# A nanobody interface on a Bacteroidota antibiotic biosynthesis monooxygenase

A lysine on one helix of the target, an antibiotic biosynthesis monooxygenase from Bacteroidota, met the starting nanobody (VHH) in three ways at once: through packing, a hydrogen bond and a salt bridge. All structures were modelled, and whether a mutation strengthened, weakened or preserved binding was decided by computation, without measurement.

Target sequence: MEKEVIVKWTIKETETAEILKLLPALAEATKKEPGNVYYAIYQSETNPHELILHERYTDAQAQEDHKNSAHYQAIVAGKIIPHLEAREVYVVKQLF

Starting nanobody, 124 residues: QVQLQESGGGLVQAGGSLRLSCAASGRTSGITAMGWFRQAPGKEREFVATVFFSSGFTVYADFVKGRFTLSRDNAKNMVYLQMNSLKPEDTAVYYCGAWVQIPPGSTERTKQYWGQGTQVTVSS

Predicted starting complex, target first:
């Protein structure tokens, strides 16, 4: 069963510029994962410190593989999460 | 199918330097990234630095603050961590990690490999 998540990152205001520099490498590596179906990162038009991530994986194992990847552990866990004011994760399924 | 061997750890005074080395052997052609993590007693494993092989892009943890440099020798499947201006807080076991892309159809499921670790101790 596919796994789909929407993630909101609220970045500490002074850190946003440096965090944005990491995103191209993160997205490129994630999209190369065999189990990644979709991966997109959006920035709010009204608050530049808020990002939305839309992620879809082929199954639970594929999502776990993402969390164990070099790019997740180094970039997401190692660099991004420590600079967030807030992190919200919504496990979702598509209705329409 | 990948073996990692760390070396270069030891005891050093605060302000000193060490160079850690990690040699990869075995089925190394699939390695896409290598890097270093550390673990001090009673703490969780902590990211230090990672290099991505295709781009050369290197990421460092915030606490590094320019004191450590990760470098790579493709010909020898080696990565190095040059650690300068060492502090007592840097005392930990340093683990080399490697991440691999598994070919289609392989029965291998291990996508990341770790060395046994090398102790770094920084005295005041």
């Amino acid at each position: 069963m596919e796994k789909e998540v929407i993630v909101k990152w609220t970045i500490k205001e002074t850190e946003t510029a440096e965090i944005l520099k990491l995103l191209p490498a993160l997205a490129e590596a994630t999209k190369k994962e065999p189990g990644n179906v979709y991966y997109a990162i959006y920035q709010s038009e009204t608050n530049p410190h808020e990002l939305i991530l839309h992620e879809r994986y082929t199954d639970a194992q594929a999502q776990e593989d993402h969390k164990n990847s070099a790019h997740y552990q180094a970039i997401v866990a190692g660099k991004i999460i420590p600079h967030l004011e807030a992190r919200e994760v919504y496990v979702v399924k598509q209705l329409f | 199918q990948v073996q990692l061997q760390e070396s270069g750890g030891g005891l050093v005074q605060a302000g000193g330097s060490l160079r850690l080395s990690c040699a990869a052997s075995g089925r190394t052609s699939g390695i896409t990234a290598m890097g270093w993590f550390r673990q001090a007693p009673g703490k969780e494993r902590e990211f230090v630095a990672t290099v991505f092989f295709s781009s050369g892009f290197t990421v460092y943890a915030d606490f590094v603050k320019g004191r450590f440099t990760l470098s790579r020798d493709n010909a020898k499947n080696m990565v190095y961590l040059q650690m300068n201006s060492l502090k007592p807080e840097d005392t930990a076991v340093y683990y080399c990690g490697a991440w691999v892309q598994i070919p289609p159809g392989s029965t291998e499921r291990t996508k990341q490999y770790w060395g046994q670790g090398t102790q770094v101790t920084v005295s005041s």

Numbering runs sequentially along each chain and follows no antibody scheme. The lysine, target K79, was held by the binder's F47, V59, the Y60 backbone and D62. Binder F37, F47, T50 and F52 covered the helical stretch from target A70 to K79, while F57 lay on target A25. In CDR3, W99 sat against target N68, S69 and A70, and K111 paired with target D65.

Each variant was made from, and compared with, the best design at that point, called the parent. All mutations were in the binder.

## The ends of CDR3 and the face of CDR2

With Q112A, the predicted interface was likely worse than the parent's. The CDR3 glutamine had only grazed target N68 and Q73, and alanine made no lasting contact. Binder K111 also lost its packing and salt bridge with target D65, suggesting an effect on the neighbouring loop.

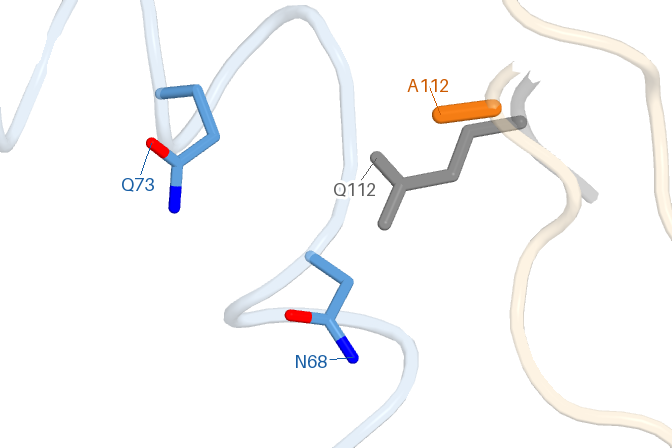
Q112A near target N68 and Q73, with the old side chain gray, the new one orange and target residues blue. Dashes in these pictures mark polar contacts in a single prediction; the text goes by what most predictions agree on, which may be fewer bonds.

As far as predicted binding went, W99F was detrimental. Phenylalanine still lay against target S69 and A70 but, lacking the indole NH, could not hydrogen-bond to the target N68 backbone. Binder Q112 took up that bond, apparently without compensating, and the K111 salt bridge disappeared.

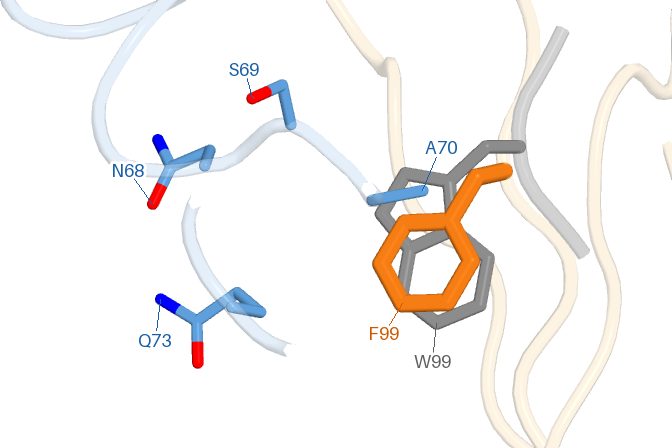
W99F beside target N68, S69, A70 and Q73.

Once F52L, F57V, V59T and K111R were introduced together, the nanobody became a much weaker binder in the model. In CDR2, L52 kept target H71 but lost A70 and I75, V57 stayed on target A25, and T59 touched target A74 as well as K79. R111 preserved the salt bridge. Reduced hydrophobic cover was a plausible cause, though no single mutation could be blamed.

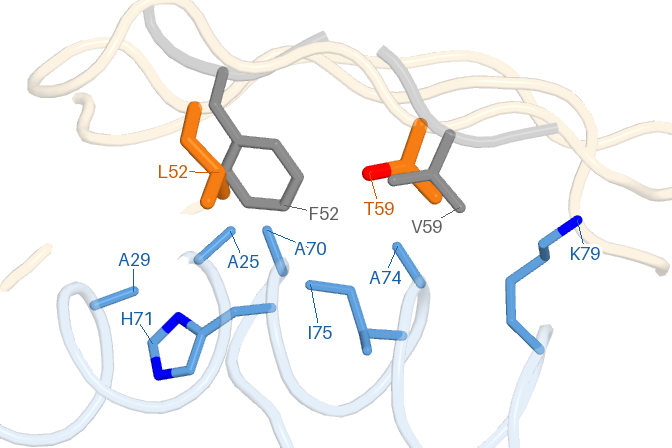
F52L and V59T with target A25, A70, H71, A74, I75 and K79.

W99Y was predicted to be highly unfavorable for binding. The variant had no reliable docked arrangement, so its contacts could not be read. Since phenylalanine had also fallen short, the site probably suited the particular shape and hydrogen-bond donor of tryptophan.

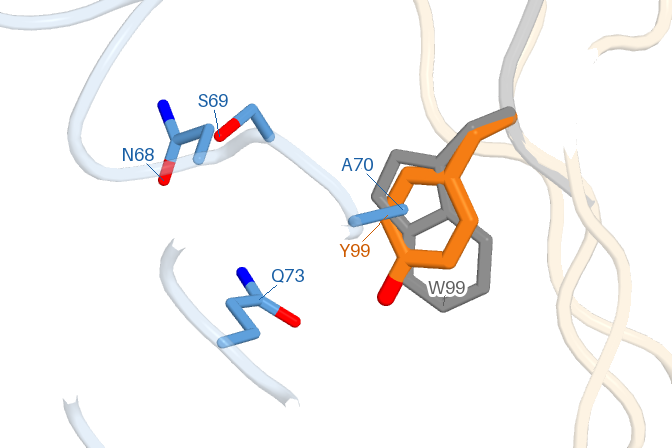
W99Y laid onto the earlier design's pose, near target N68, S69 and A70.

The modelled interface of F57M was likely equal to the parent's. Methionine rested on target A25 as phenylalanine had, although binder F47 slipped off target K79. A flexible hydrophobic chain seemed an adequate substitute for the ring, but F57 was retained.

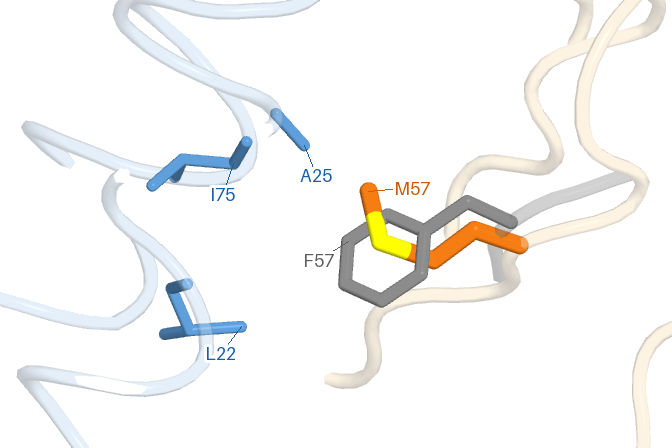
F57M with target L22, A25 and I75.

Q112V was detrimental to computed binding. Like alanine, valine did not maintain the light contact with target N68 and Q73, and the K111 salt bridge again broke. Binder R109 gained packing on target Q61, but a short nonpolar residue seemed ill suited to position 112. The starting design remained the parent.

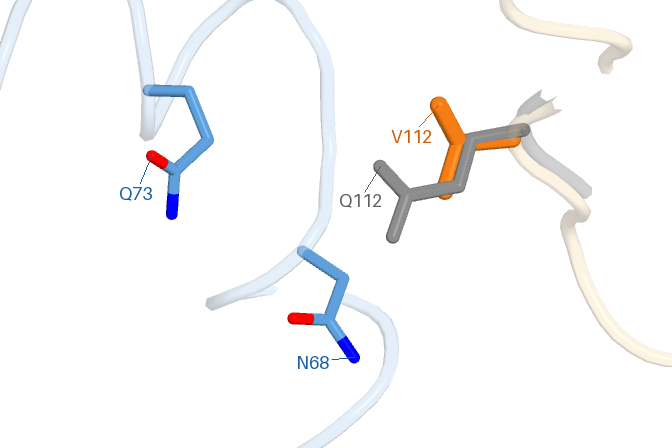
Q112V near target N68 and Q73.

## The middle of CDR3 and its neighbours

I102G made the nanobody a tighter predicted binder. The isoleucine had no stable partner, and glycine itself only brushed target K32 and P34. Around it, however, binder Q101 gained a hydrogen bond to the K32 backbone and packing on target E33, while P104 settled on K32. Glycine's backbone freedom probably let the loop approach this patch, outweighing the loss of K111's contacts with target D65. This variant became the parent.

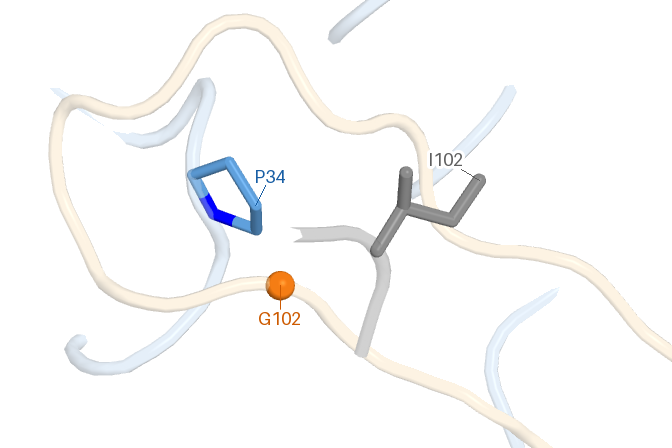
I102G near target P34, with the old binder laid onto the new pose.

The combination of T50N, F52N, G102A and S106G was unfavorable for predicted binding. N50 traded packing on target A74 for a hydrogen bond to the target A70 backbone, and N52 gave up the ring's contacts with target A70, H71 and I75. A102 only skimmed target P34, and G106 lost a faint contact with it. Binder F47 left target G78 and K79, and P104 left K32. Polar amides may have fitted the helix poorly, but their share was not isolated.

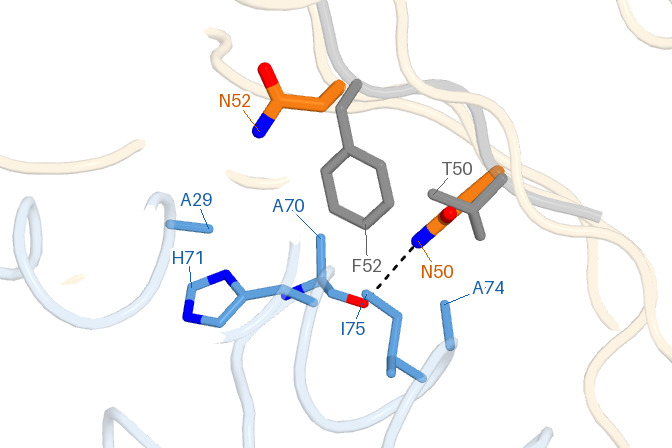
F52N and T50N with target A29, A70, H71, A74 and I75.

With P103G, P104L, T110Y and Q112R, the computed interface was likely far worse than the parent's. Y110 packed against target D65 and S69 and hydrogen-bonded to the target A70 backbone, while R112 bonded to target N68. Yet neither G103 nor L104 held target K32, and binder R109 switched its salt bridge from target D65 to D59. Replacing both prolines may have reshaped the loop at a cost the new bonds could not repay.

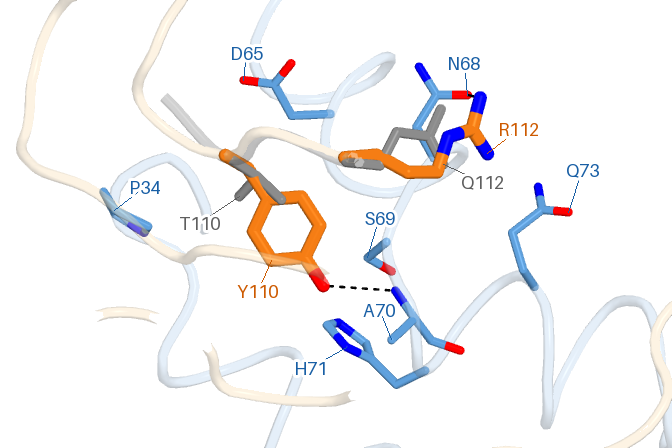
T110Y and Q112R with target D65, N68, S69 and A70.

## CDR1 and the flank of CDR3

Together, A33W, W99Y, G105D and R109Q were strongly detrimental in the prediction. No dependable complex emerged. In the parent, binder A33 of CDR1 had grazed target A70, G105 had grazed target P34, and R109 had paired with target D65. W99Y alone had already undone the modelled docking, so little could be inferred about the other three.

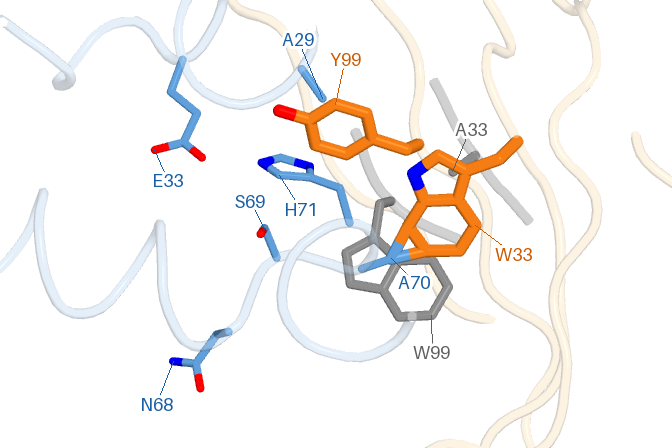
W99Y and A33W with target A29, E33, N68, S69, A70 and H71.

Once A33L was introduced alone, the nanobody was expected to be a far weaker binder. Again the model could not place it with confidence. The original alanine lay just within reach of target A70, and a larger side chain may have disturbed the fit there.

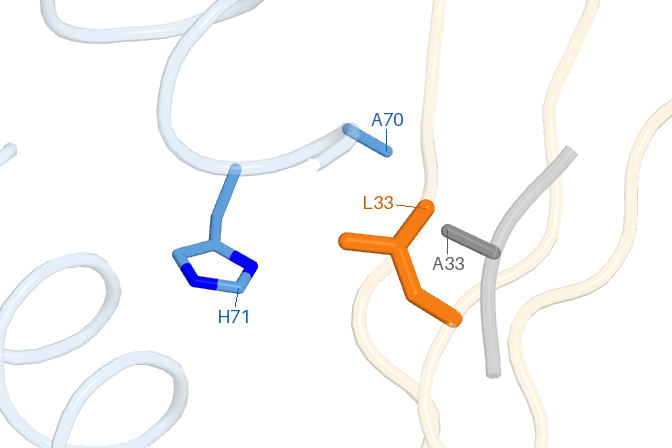
A33L near target A70 and H71.

T110I was favorable for predicted binding. Threonine had made only glancing contact with target P34 and D65, whereas isoleucine packed against target E33, P34, D65 and S69. Binder R109 also gained packing on D65. Isoleucine keeps threonine's branching but is larger and nonpolar, which probably suited the proline ring and the carbon portions of the polar residues. The mutation was carried forward.

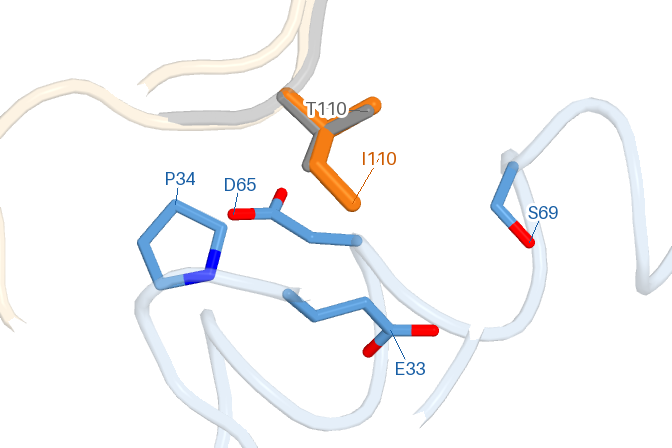
T110I with target E33, P34, D65 and S69.

## CDR2 and the surrounding loops

The predicted interface of S55T was likely on a par with the parent's. Serine had no persistent contact, and threonine just reached target E28, consistent with a peripheral position. The parent was kept.

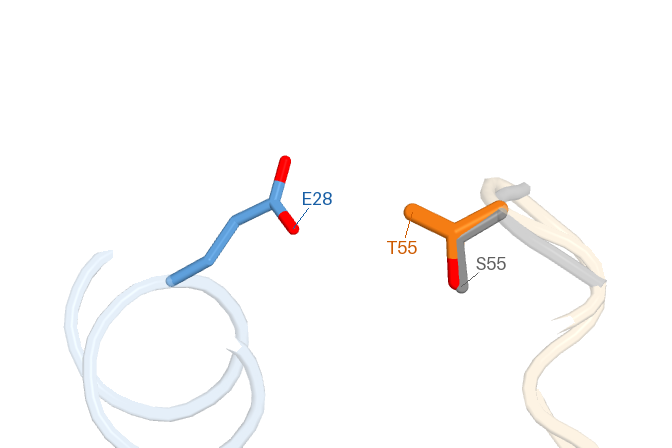
S55T near target E28.

For modelled binding, the set S54E, R109H, I110K and Q112D was severely detrimental. E54 formed a salt bridge with target K32 but approached the like-charged target E28. H109 kept target Q61 and lost D65, K110 retained none of isoleucine's packing, and D112 scarcely met target N68. Binder P104 also left K32. Losing the isoleucine contacts probably contributed, though the four effects could not be separated.

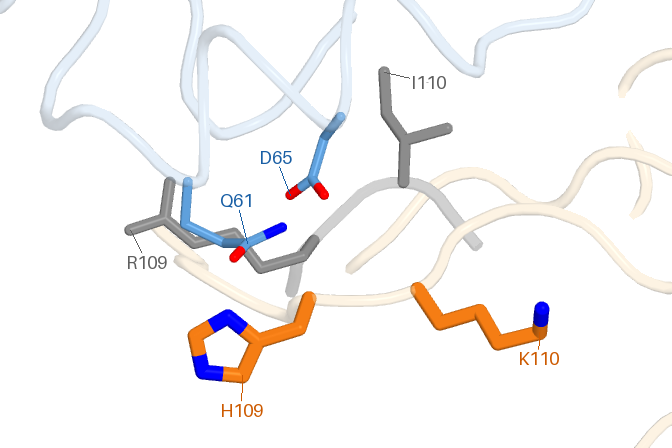
R109H and I110K near target Q61 and D65, with the old binder laid onto the new pose.

V59Q turned the nanobody into a much weaker predicted binder. Valine had packed against target I75 and K79, whereas glutamine only brushed target L22 and K79. Binder F52 lost I75 as well. A long polar side chain seemed to disrupt this hydrophobic cluster.

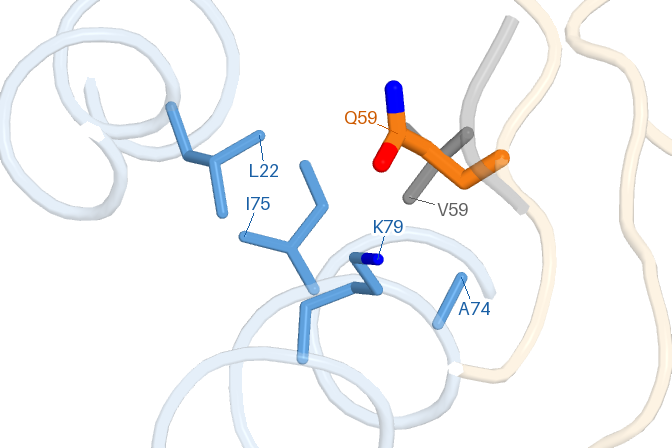
V59Q with target L22, A74, I75 and K79.

Introduced together, S54D, S55T, V100R and P103G were predicted to be favorable for binding. D54 replaced serine's faint contact with a salt bridge to target K32, despite lying near target E28. T55 grazed E28, position 100 remained out of steady contact, and G103 skimmed target K32 and P34 as proline had. Binder R109 lost its packing on target D65. The salt bridge was the clearest gain, but it was not tested alone, and E54 had made the same pairing in a poorer variant. All four mutations entered the parent.

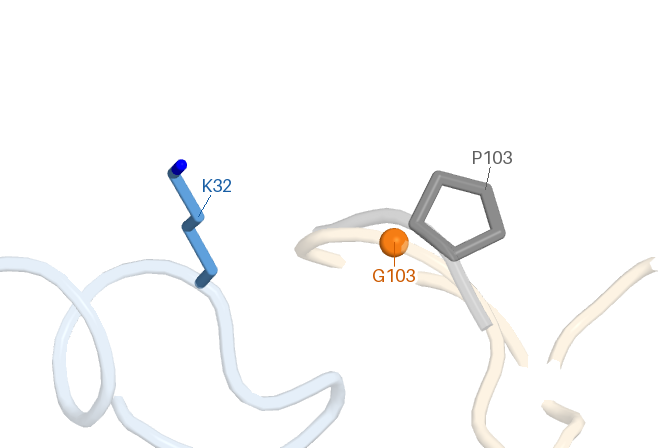
P103G near target K32.

With A33F, the computed interface was likely poorer than the parent's. The ring packed against target A29, A70 and H71, but binder F52 shifted from A70 toward target A25 and A29, and F47 lost target G78 and K79. The added bulk apparently displaced established packing. The contacts did not explain why phenylalanine permitted docking when the smaller leucine had not.

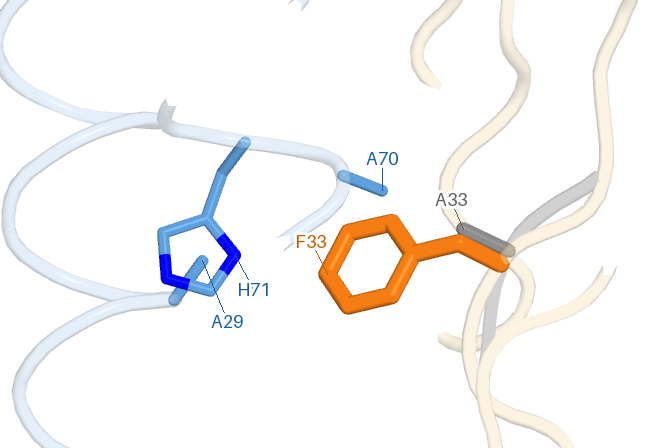
A33F with target A29, A70 and H71.

F52M was neutral as far as predicted binding went. Methionine kept target A70 and H71 but not I75, while binder V59 gained target A74 and F47 lost target K79. An aromatic ring thus seemed dispensable if a long hydrophobic chain replaced it. F52 was retained.

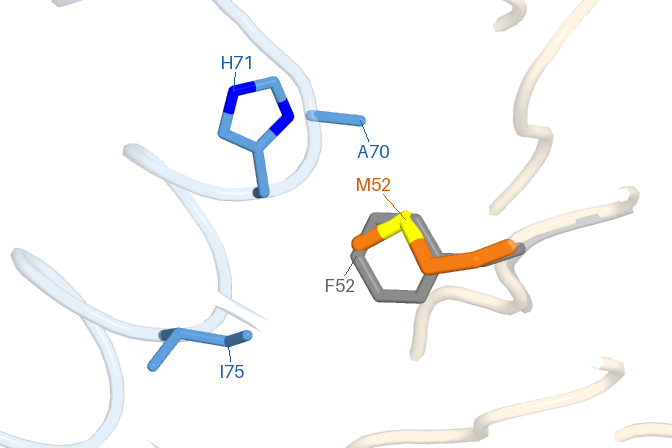
F52M with target A70, H71 and I75.

G102A, on its own, yielded a weaker predicted binder. Alanine lost glycine's light touch on target K32 and P34, and the backbone hydrogen bond between binder G105 and target P34 broke. As with the original isoleucine, a side chain here probably hindered the loop's preferred conformation.

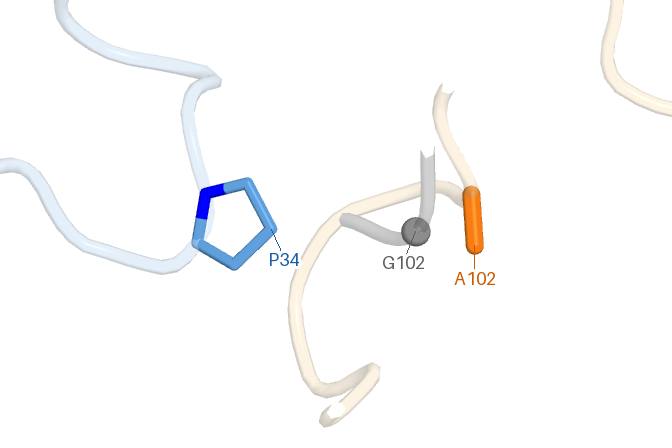
G102A near target P34.

## The interface as a whole

The best design carried S54D, S55T, V100R, I102G, P103G and T110I. It was predicted to bind far better than the starting nanobody, with a confidently modelled interface.

Final sequence: QVQLQESGGGLVQAGGSLRLSCAASGRTSGITAMGWFRQAPGKEREFVATVFFDTGFTVYADFVKGRFTLSRDNAKNMVYLQMNSLKPEDTAVYYCGAWRQGGPGSTERIKQYWGQGTQVTVSS

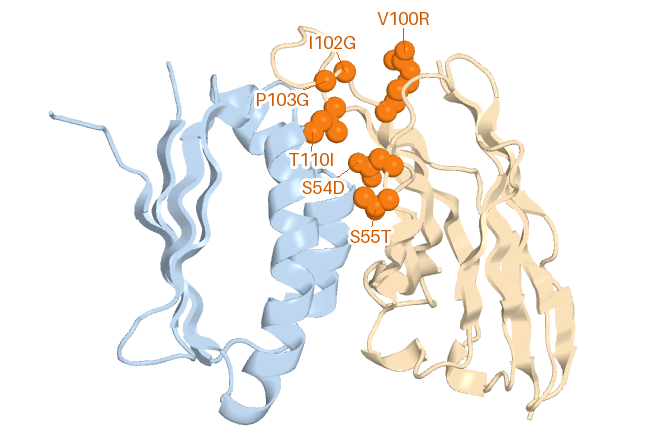
The final complex, with the target pale blue, the binder pale orange and side chains that differ from the start as orange spheres.

Over the target's A25 and its A70 to K79 helix, the predictions favored hydrophobic cover: phenylalanine or methionine at binder positions 52 and 57, and valine at 59. Binder F37, F47, Y60 and D62 also engaged that helix but were never varied. Target N68 to A70 favored tryptophan at 99, with glutamine at 112 nearby.

Around target K32 to P34, the models preferred glycine at binder 102, which appeared to bring Q101, P104 and G105 into contact, and isoleucine at 110, which spanned from target P34 to D65. Binder D54 and R109 complemented the charges of target K32 and D65, although neither was tested alone.

The predictions argued against enlarging binder A33, placing glutamine at 59, using smaller aromatics at 99, adding a side chain at 102, or putting a short nonpolar residue at 112. New contacts were generally a poor exchange when they displaced existing packing.